# Editing a minibinder against a DUF2007 domain-containing protein

The target is a DUF2007 domain-containing protein from Bacteroidota.

Target sequence: MSNWQSVFKTNLAHQAEIVKSVLKDADIQAIILNQKDSSYLFGLIEVKVENEHTMKALKIIGDLEFA

Starting binder: QNNASSLTLDETLDSPKYRNARASLTARREGGRVVFNVRGEGIDRRTGEPLRFEDNIRTSPSLRRALIAFRAAKRMLQ

Backbone model:
């Protein structure tokens, strides 16, 4: 059974797509949960991975160093 | 100057969602590191509103990761 963990949060859609693509290159399946279509005020986009990949995903994401 | 930092990719995209859609990947040196710049732009065909985004990727230099990021930017514009 898979449990999904948030490894990246952003309000910029292109960053979420980059993260998902880099994780896929490392054989980590990721999903994007985009809440910008909500009537809620927060435009939050999350990238989630299966729990077993969390630590590797966090290291890969940390190495990206968006500026 | 440095051949590792001379990359330029710039593509005009045929996008049903955006007119004048373009994406670019460039490299530059910053304090002894290579930094990759990913940029995208276009004009939403339905609303007329511009979309622009730009990010720098400062990882240990991996052209592979920069190219992956460039492809992701192109997908966002399509």

All structures and effects on binding described here are computed, not measured.

## Design 1: T59Y

T59Y, in the binder's fourth strand, leaves predicted affinity about the same. The starting binder has no reliable docked position, so there are no earlier contacts to compare. The new tyrosine rests against target Glu65 without an evident benefit, and the starting binder remains the parent sequence.

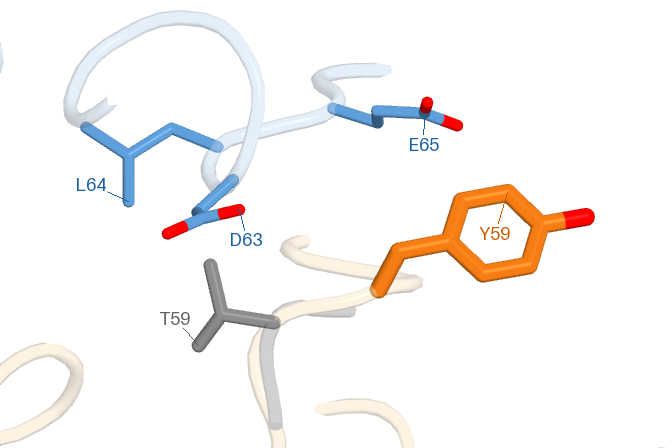
T59Y near target Asp63, Leu64 and Glu65, with the old side chain gray, the new one orange and target residues blue. In every panel, a dashed line is a polar contact in that particular model; some don't hold up in repeat predictions, and the text doesn't count them.

## Design 2: I68R

I68R is predicted to impair binding. It replaces a branched hydrocarbon in the binder's first helix with a long, positively charged side chain. Neither version docks convincingly, so contacts cannot explain the loss, and the edit is dropped.

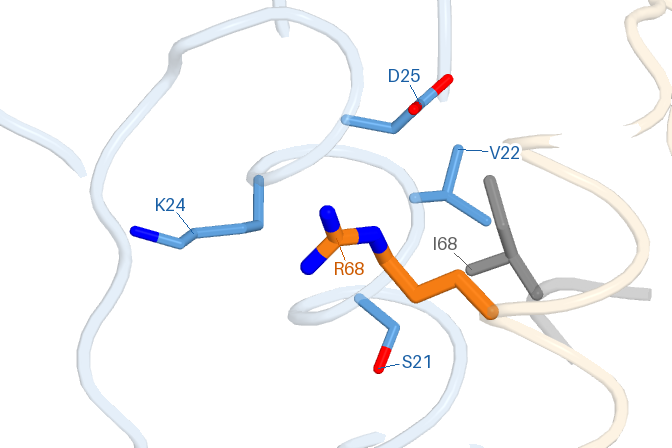
I68R with target Ser21, Val22, Lys24 and Asp25.

## Design 3: A72L

With A72L, predicted affinity falls. Leucine adds bulk one turn farther along the same helix, but the binder's placement is uncertain before and after, leaving the cause unknown. Alanine stays.

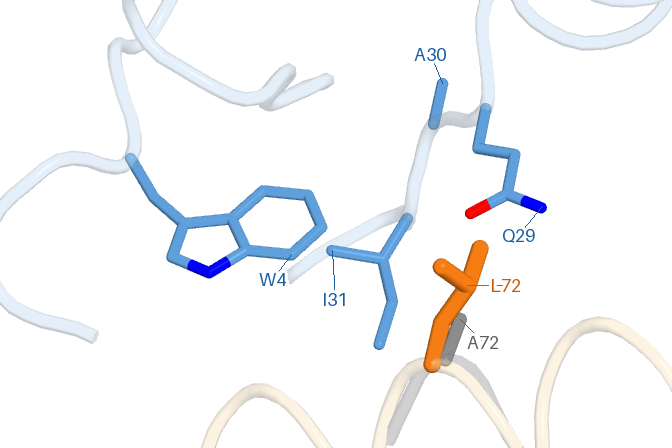
A72L near target Trp4, Gln29, Ala30 and Ile31, with the old binder laid onto the new pose.

## Design 4: I68Y

I68Y is expected to reduce affinity and is set aside. Again there is no dependable complex to inspect. Since arginine and tyrosine both fare worse, this helix position may prefer a compact, nonpolar side chain.

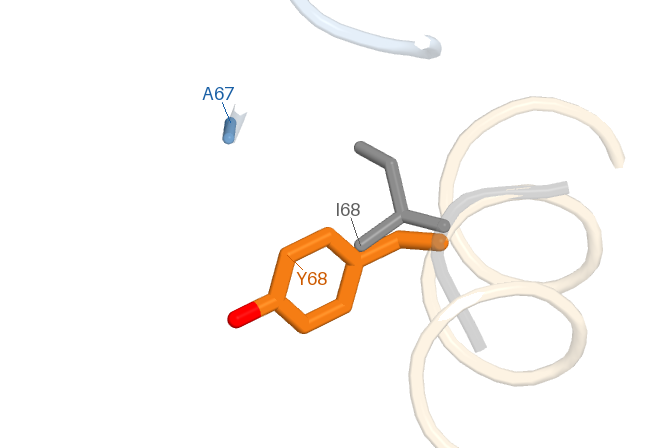
I68Y and target Ala67, with the old binder superimposed on the new pose.

## Design 5: R64P

R64P is predicted to improve binding. The binder now adopts a defined pose, although the proline, in its first helix, makes no consistent contact with the target. The effect may be indirect: proline restricts the backbone, and the edit also removes a positive charge. This design becomes the parent sequence.

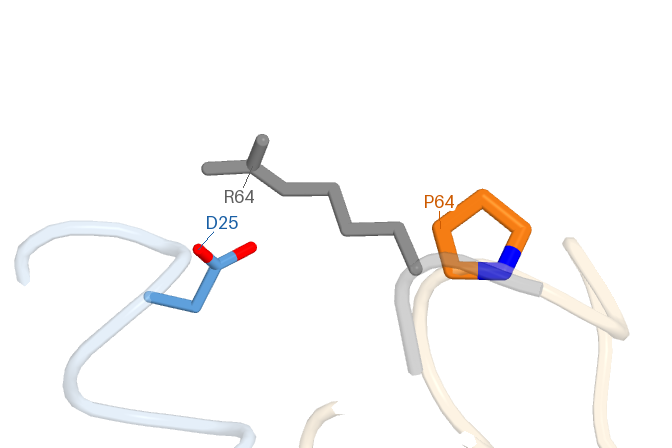
R64P shown with target Asp25.

## Design 6: R65Y

Predicted affinity holds roughly steady with R65Y. Binder Arg65, in the helix, lies against target Val22, while tyrosine reaches both Val22 and Leu64. Binder Arg58 also picks up a contact with target Ala67. The added packing brings no clear advantage, so the parent sequence is unchanged.

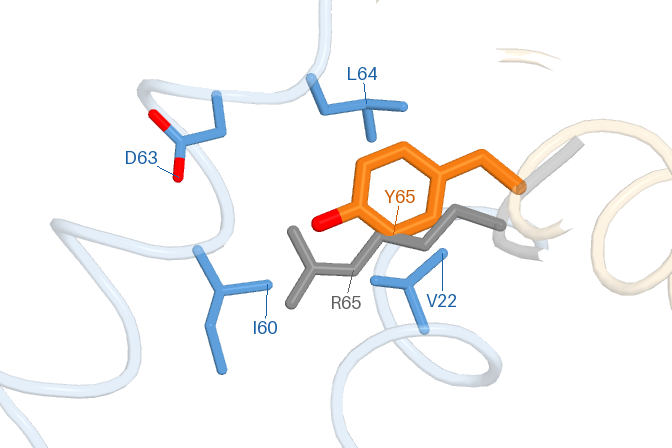
R65Y among target Val22, Ile60, Asp63 and Leu64.

## Design 7: R58Y

R58Y is predicted to destabilize the complex severely. In the fourth strand, binder Arg58 holds target Glu65 through both a backbone-to-backbone hydrogen bond and a salt bridge. With tyrosine, the binder no longer docks reliably. Tyrosine could in principle keep the backbone bond, so the missing charge pair is the likelier cause. Arginine is retained.

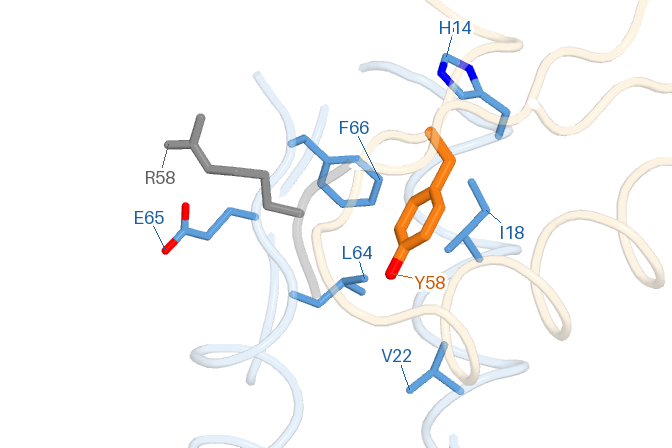
R58Y laid onto the earlier design's pose, with target residues including Leu64, Glu65 and Phe66.

## Design 8: D55R

Predicted affinity falls sharply with D55R. Binder Asp55, on the same strand, hydrogen-bonds to target His14 and Gln15 and nestles against both, as well as target Phe66. Arginine leaves the binder without a settled pose, perhaps because it is too long for this site or because it reverses the charge. The edit is discarded.

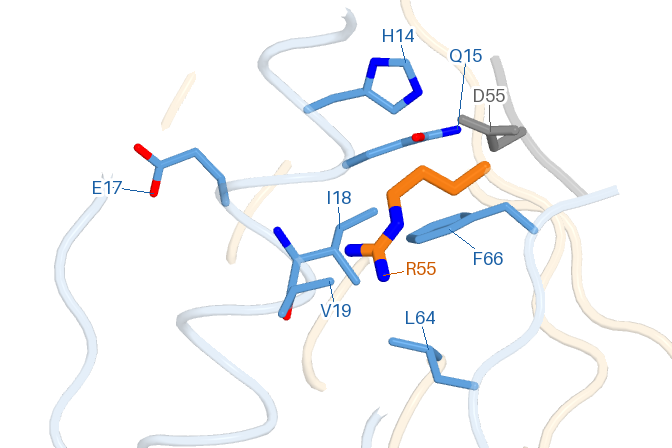
D55R overlaid on the earlier design's pose, with target residues including His14, Gln15 and Phe66.

## Design 9: F53L

F53L is expected to reduce affinity greatly. Binder Phe53, also in the fourth strand, sits against target His14, whereas the leucine variant cannot be placed with confidence. Leucine is still hydrophobic, which suggests that the flat ring or its reach matters beside the histidine. Phenylalanine stays.

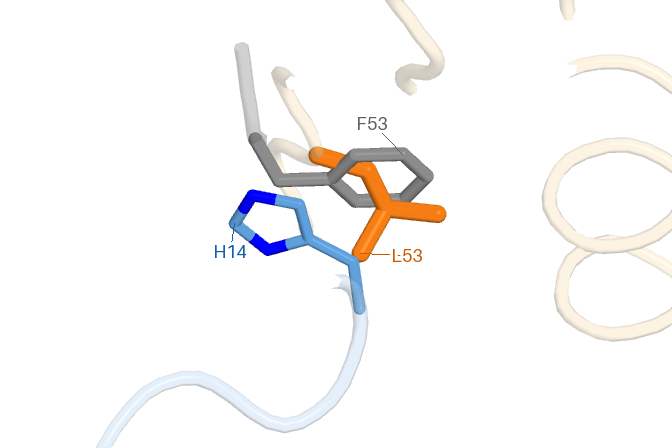
F53L beside target His14, with the variant placed on the earlier design's pose.

## Design 10: D55S

D55S is expected to enhance affinity greatly. Like aspartate, serine hydrogen-bonds to target His14 and Gln15 and touches target Phe66, though it no longer packs against the first two. Next door, binder Glu54 gains a backbone hydrogen bond to target His14.

Taken with D55R, this suggests that the site suits a small, neutral hydrogen-bonding group, which may let the strand settle without the cost of burying a charge. The parent sequence is now R64P+D55S.

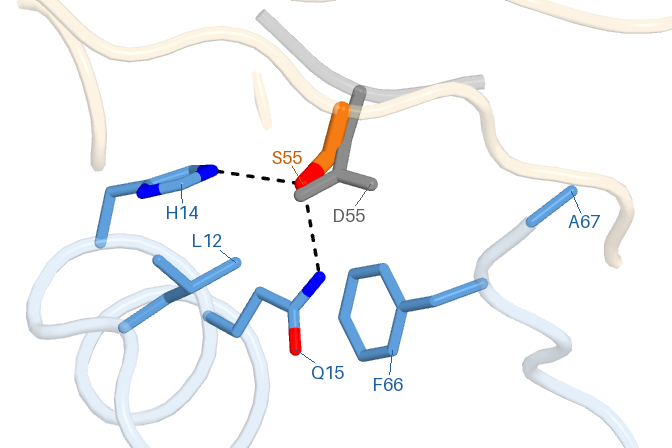
D55S with target Leu12, His14, Gln15, Phe66 and Ala67.

## Design 11: S60H

S60H makes little difference to predicted binding. This binder loop residue forms a backbone-to-backbone hydrogen bond with target Asp63 as either serine or histidine. A bond between main-chain atoms needs no particular side chain, which probably explains the tolerance. The edit is not carried forward.

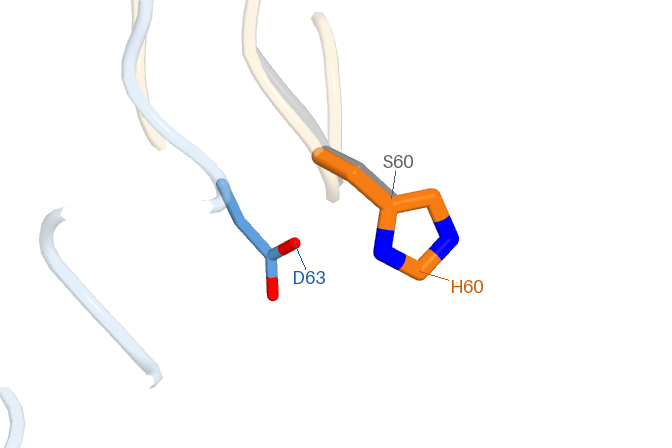
S60H next to target Asp63.

## Design 12: T59S

T59S is predicted to destabilize the complex. Binder Thr59 hydrogen-bonds to the backbone of target Asp63 and leans on target Leu64; serine keeps no lasting contact. Binder Ser60 also loses its backbone bond to target Asp63, while binder Arg58 gains one to target Leu64. Threonine's methyl group may both supply packing and orient the hydroxyl. The parent sequence stands.

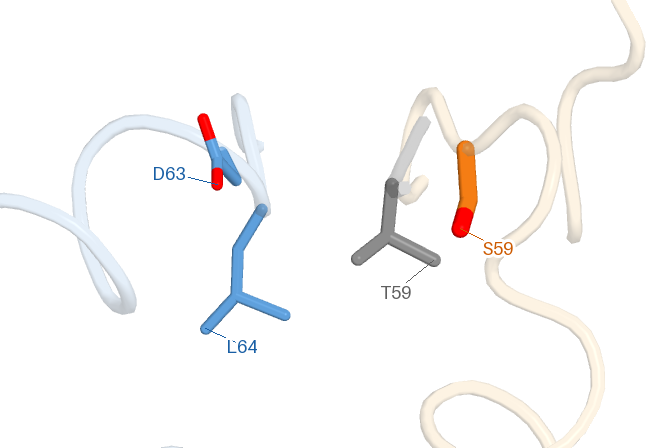
T59S alongside target Asp63 and Leu64.

## Design 13: T59I

With T59I, predicted affinity falls steeply. Isoleucine preserves the contact with target Leu64 but has no hydroxyl to offer target Asp63. The backbone bonds from binder Glu54 to target His14 and from binder Ser60 to target Asp63 also disappear.

New packing, of binder Ile57 on target Ile18 and Leu64 and of binder Arg65 on target Ile60, does not compensate. Because serine costs less than isoleucine, the hydroxyl appears to matter more than the branched shape. Threonine, which has both, is kept.

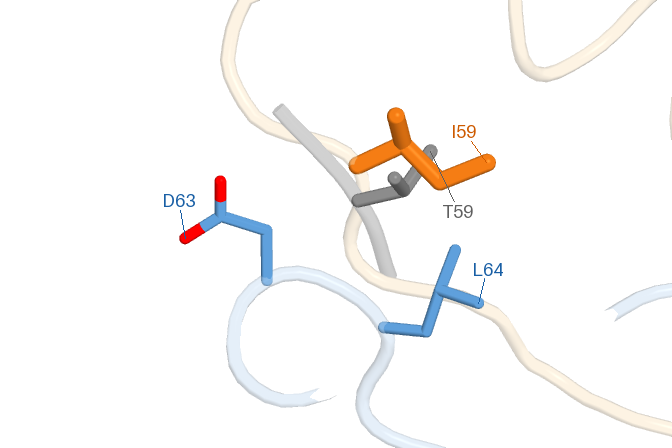
T59I with target Asp63 and Leu64.

## Design 14: F53K

F53K is predicted to impair binding badly and is rejected. Lysine removes the ring that rests on target His14, and the binder's position becomes uncertain. A nonpolar and a charged replacement have now both fared poorly, strengthening the inference that this contact depends on the aromatic ring.

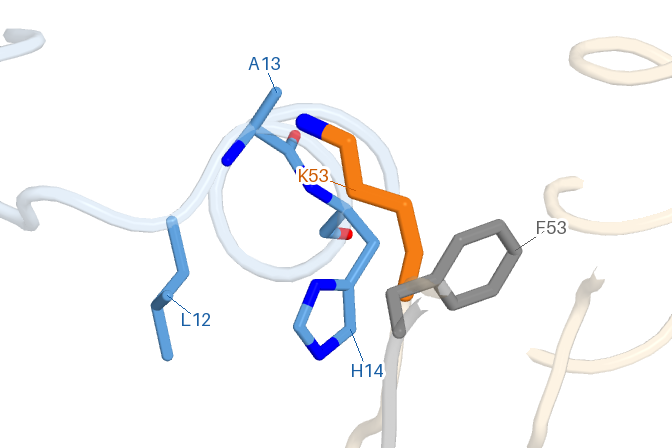
F53K laid onto the earlier design's pose, near target Leu12, Ala13 and His14.

## Design 15: A69F

Predicted affinity rises with A69F. From the binder's helix, alanine touches only target Ile18, while phenylalanine spans Ile18, Val22 and Leu64, plausibly filling out a hydrophobic patch.

Changes elsewhere may contribute. Binder Arg33 gains a salt bridge to target Asp63 and a hydrogen bond to its backbone, and binder Ile57 meets target Ile18. Meanwhile, binder Ser60 loses its backbone pairing with target Asp63, and binder Arg65 leaves target Val22. The parent sequence becomes R64P+D55S+A69F.

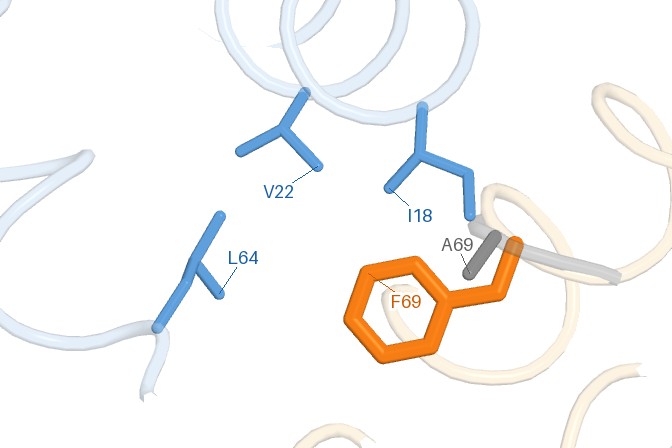
A69F with target Ile18, Val22 and Leu64.

## Design 16: R58Y

On this parent sequence, R58Y is expected to reduce affinity drastically. Binder Arg58 lies along target Glu65, forming a salt bridge and a backbone hydrogen bond with it, and tyrosine again leaves no trustworthy pose. The gains made elsewhere apparently cannot replace this anchor, so arginine stays.

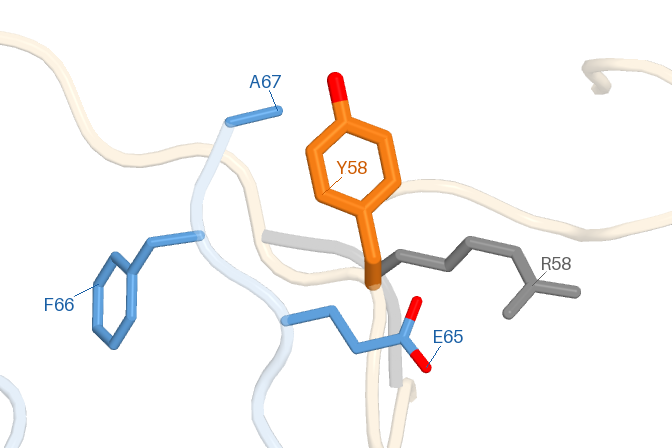
R58Y superimposed on the earlier design's pose, with target Glu65, Phe66 and Ala67.

## The resulting binder: R64P+D55S+A69F

The best design overall is design 15, R64P+D55S+A69F. It is predicted to bind far better than the starting binder, and its interface is modelled with confidence.

Final sequence: QNNASSLTLDETLDSPKYRNARASLTARREGGRVVFNVRGEGIDRRTGEPLRFESNIRTSPSLPRALIFFRAAKRMLQ

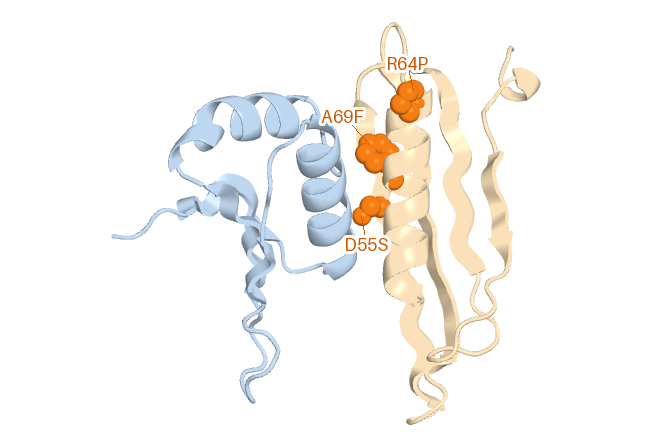
The whole final complex, with the target pale blue, the binder pale orange and the side chains changed by R64P+D55S+A69F as orange spheres.

## What this target wants from a binder

The predictions favor a binder that presents a strand and a helix together. Along the strand, they favor an aromatic ring at position 53 against target His14, a small neutral hydrogen-bonding residue at 55 for target His14 and Gln15, arginine at 58 for target Glu65, and threonine at 59 for target Asp63. Between these, binder Asn56 pairs with the backbone of target Ala67, and binder Ile57 covers target Ile18, Leu64 and Phe66, though neither position is tested by an edit.

On the helix, the predictions favor proline at 64 and a large hydrophobic ring at 69, facing target Ile18, Val22 and Leu64. Binder Ile68 fits against target Ser21, Val22 and Asp25, and binder Ala72 against target Glu17 and Ile18. Larger replacements fare worse at both, although that evidence comes from uncertain poses. Binder Met76 adds packing around target His14, and salt bridges link binder Arg33 and Arg65 to target Asp63 and binder Arg75 to target Glu17.

The largest predicted losses come from removing the ring at binder position 53, putting arginine at 55, replacing the arginine at 58 with tyrosine, or putting isoleucine at 59. Extra contact alone is no guarantee of a gain: the predictions favor filling the hydrophobic patch while keeping the strand's polar anchors intact.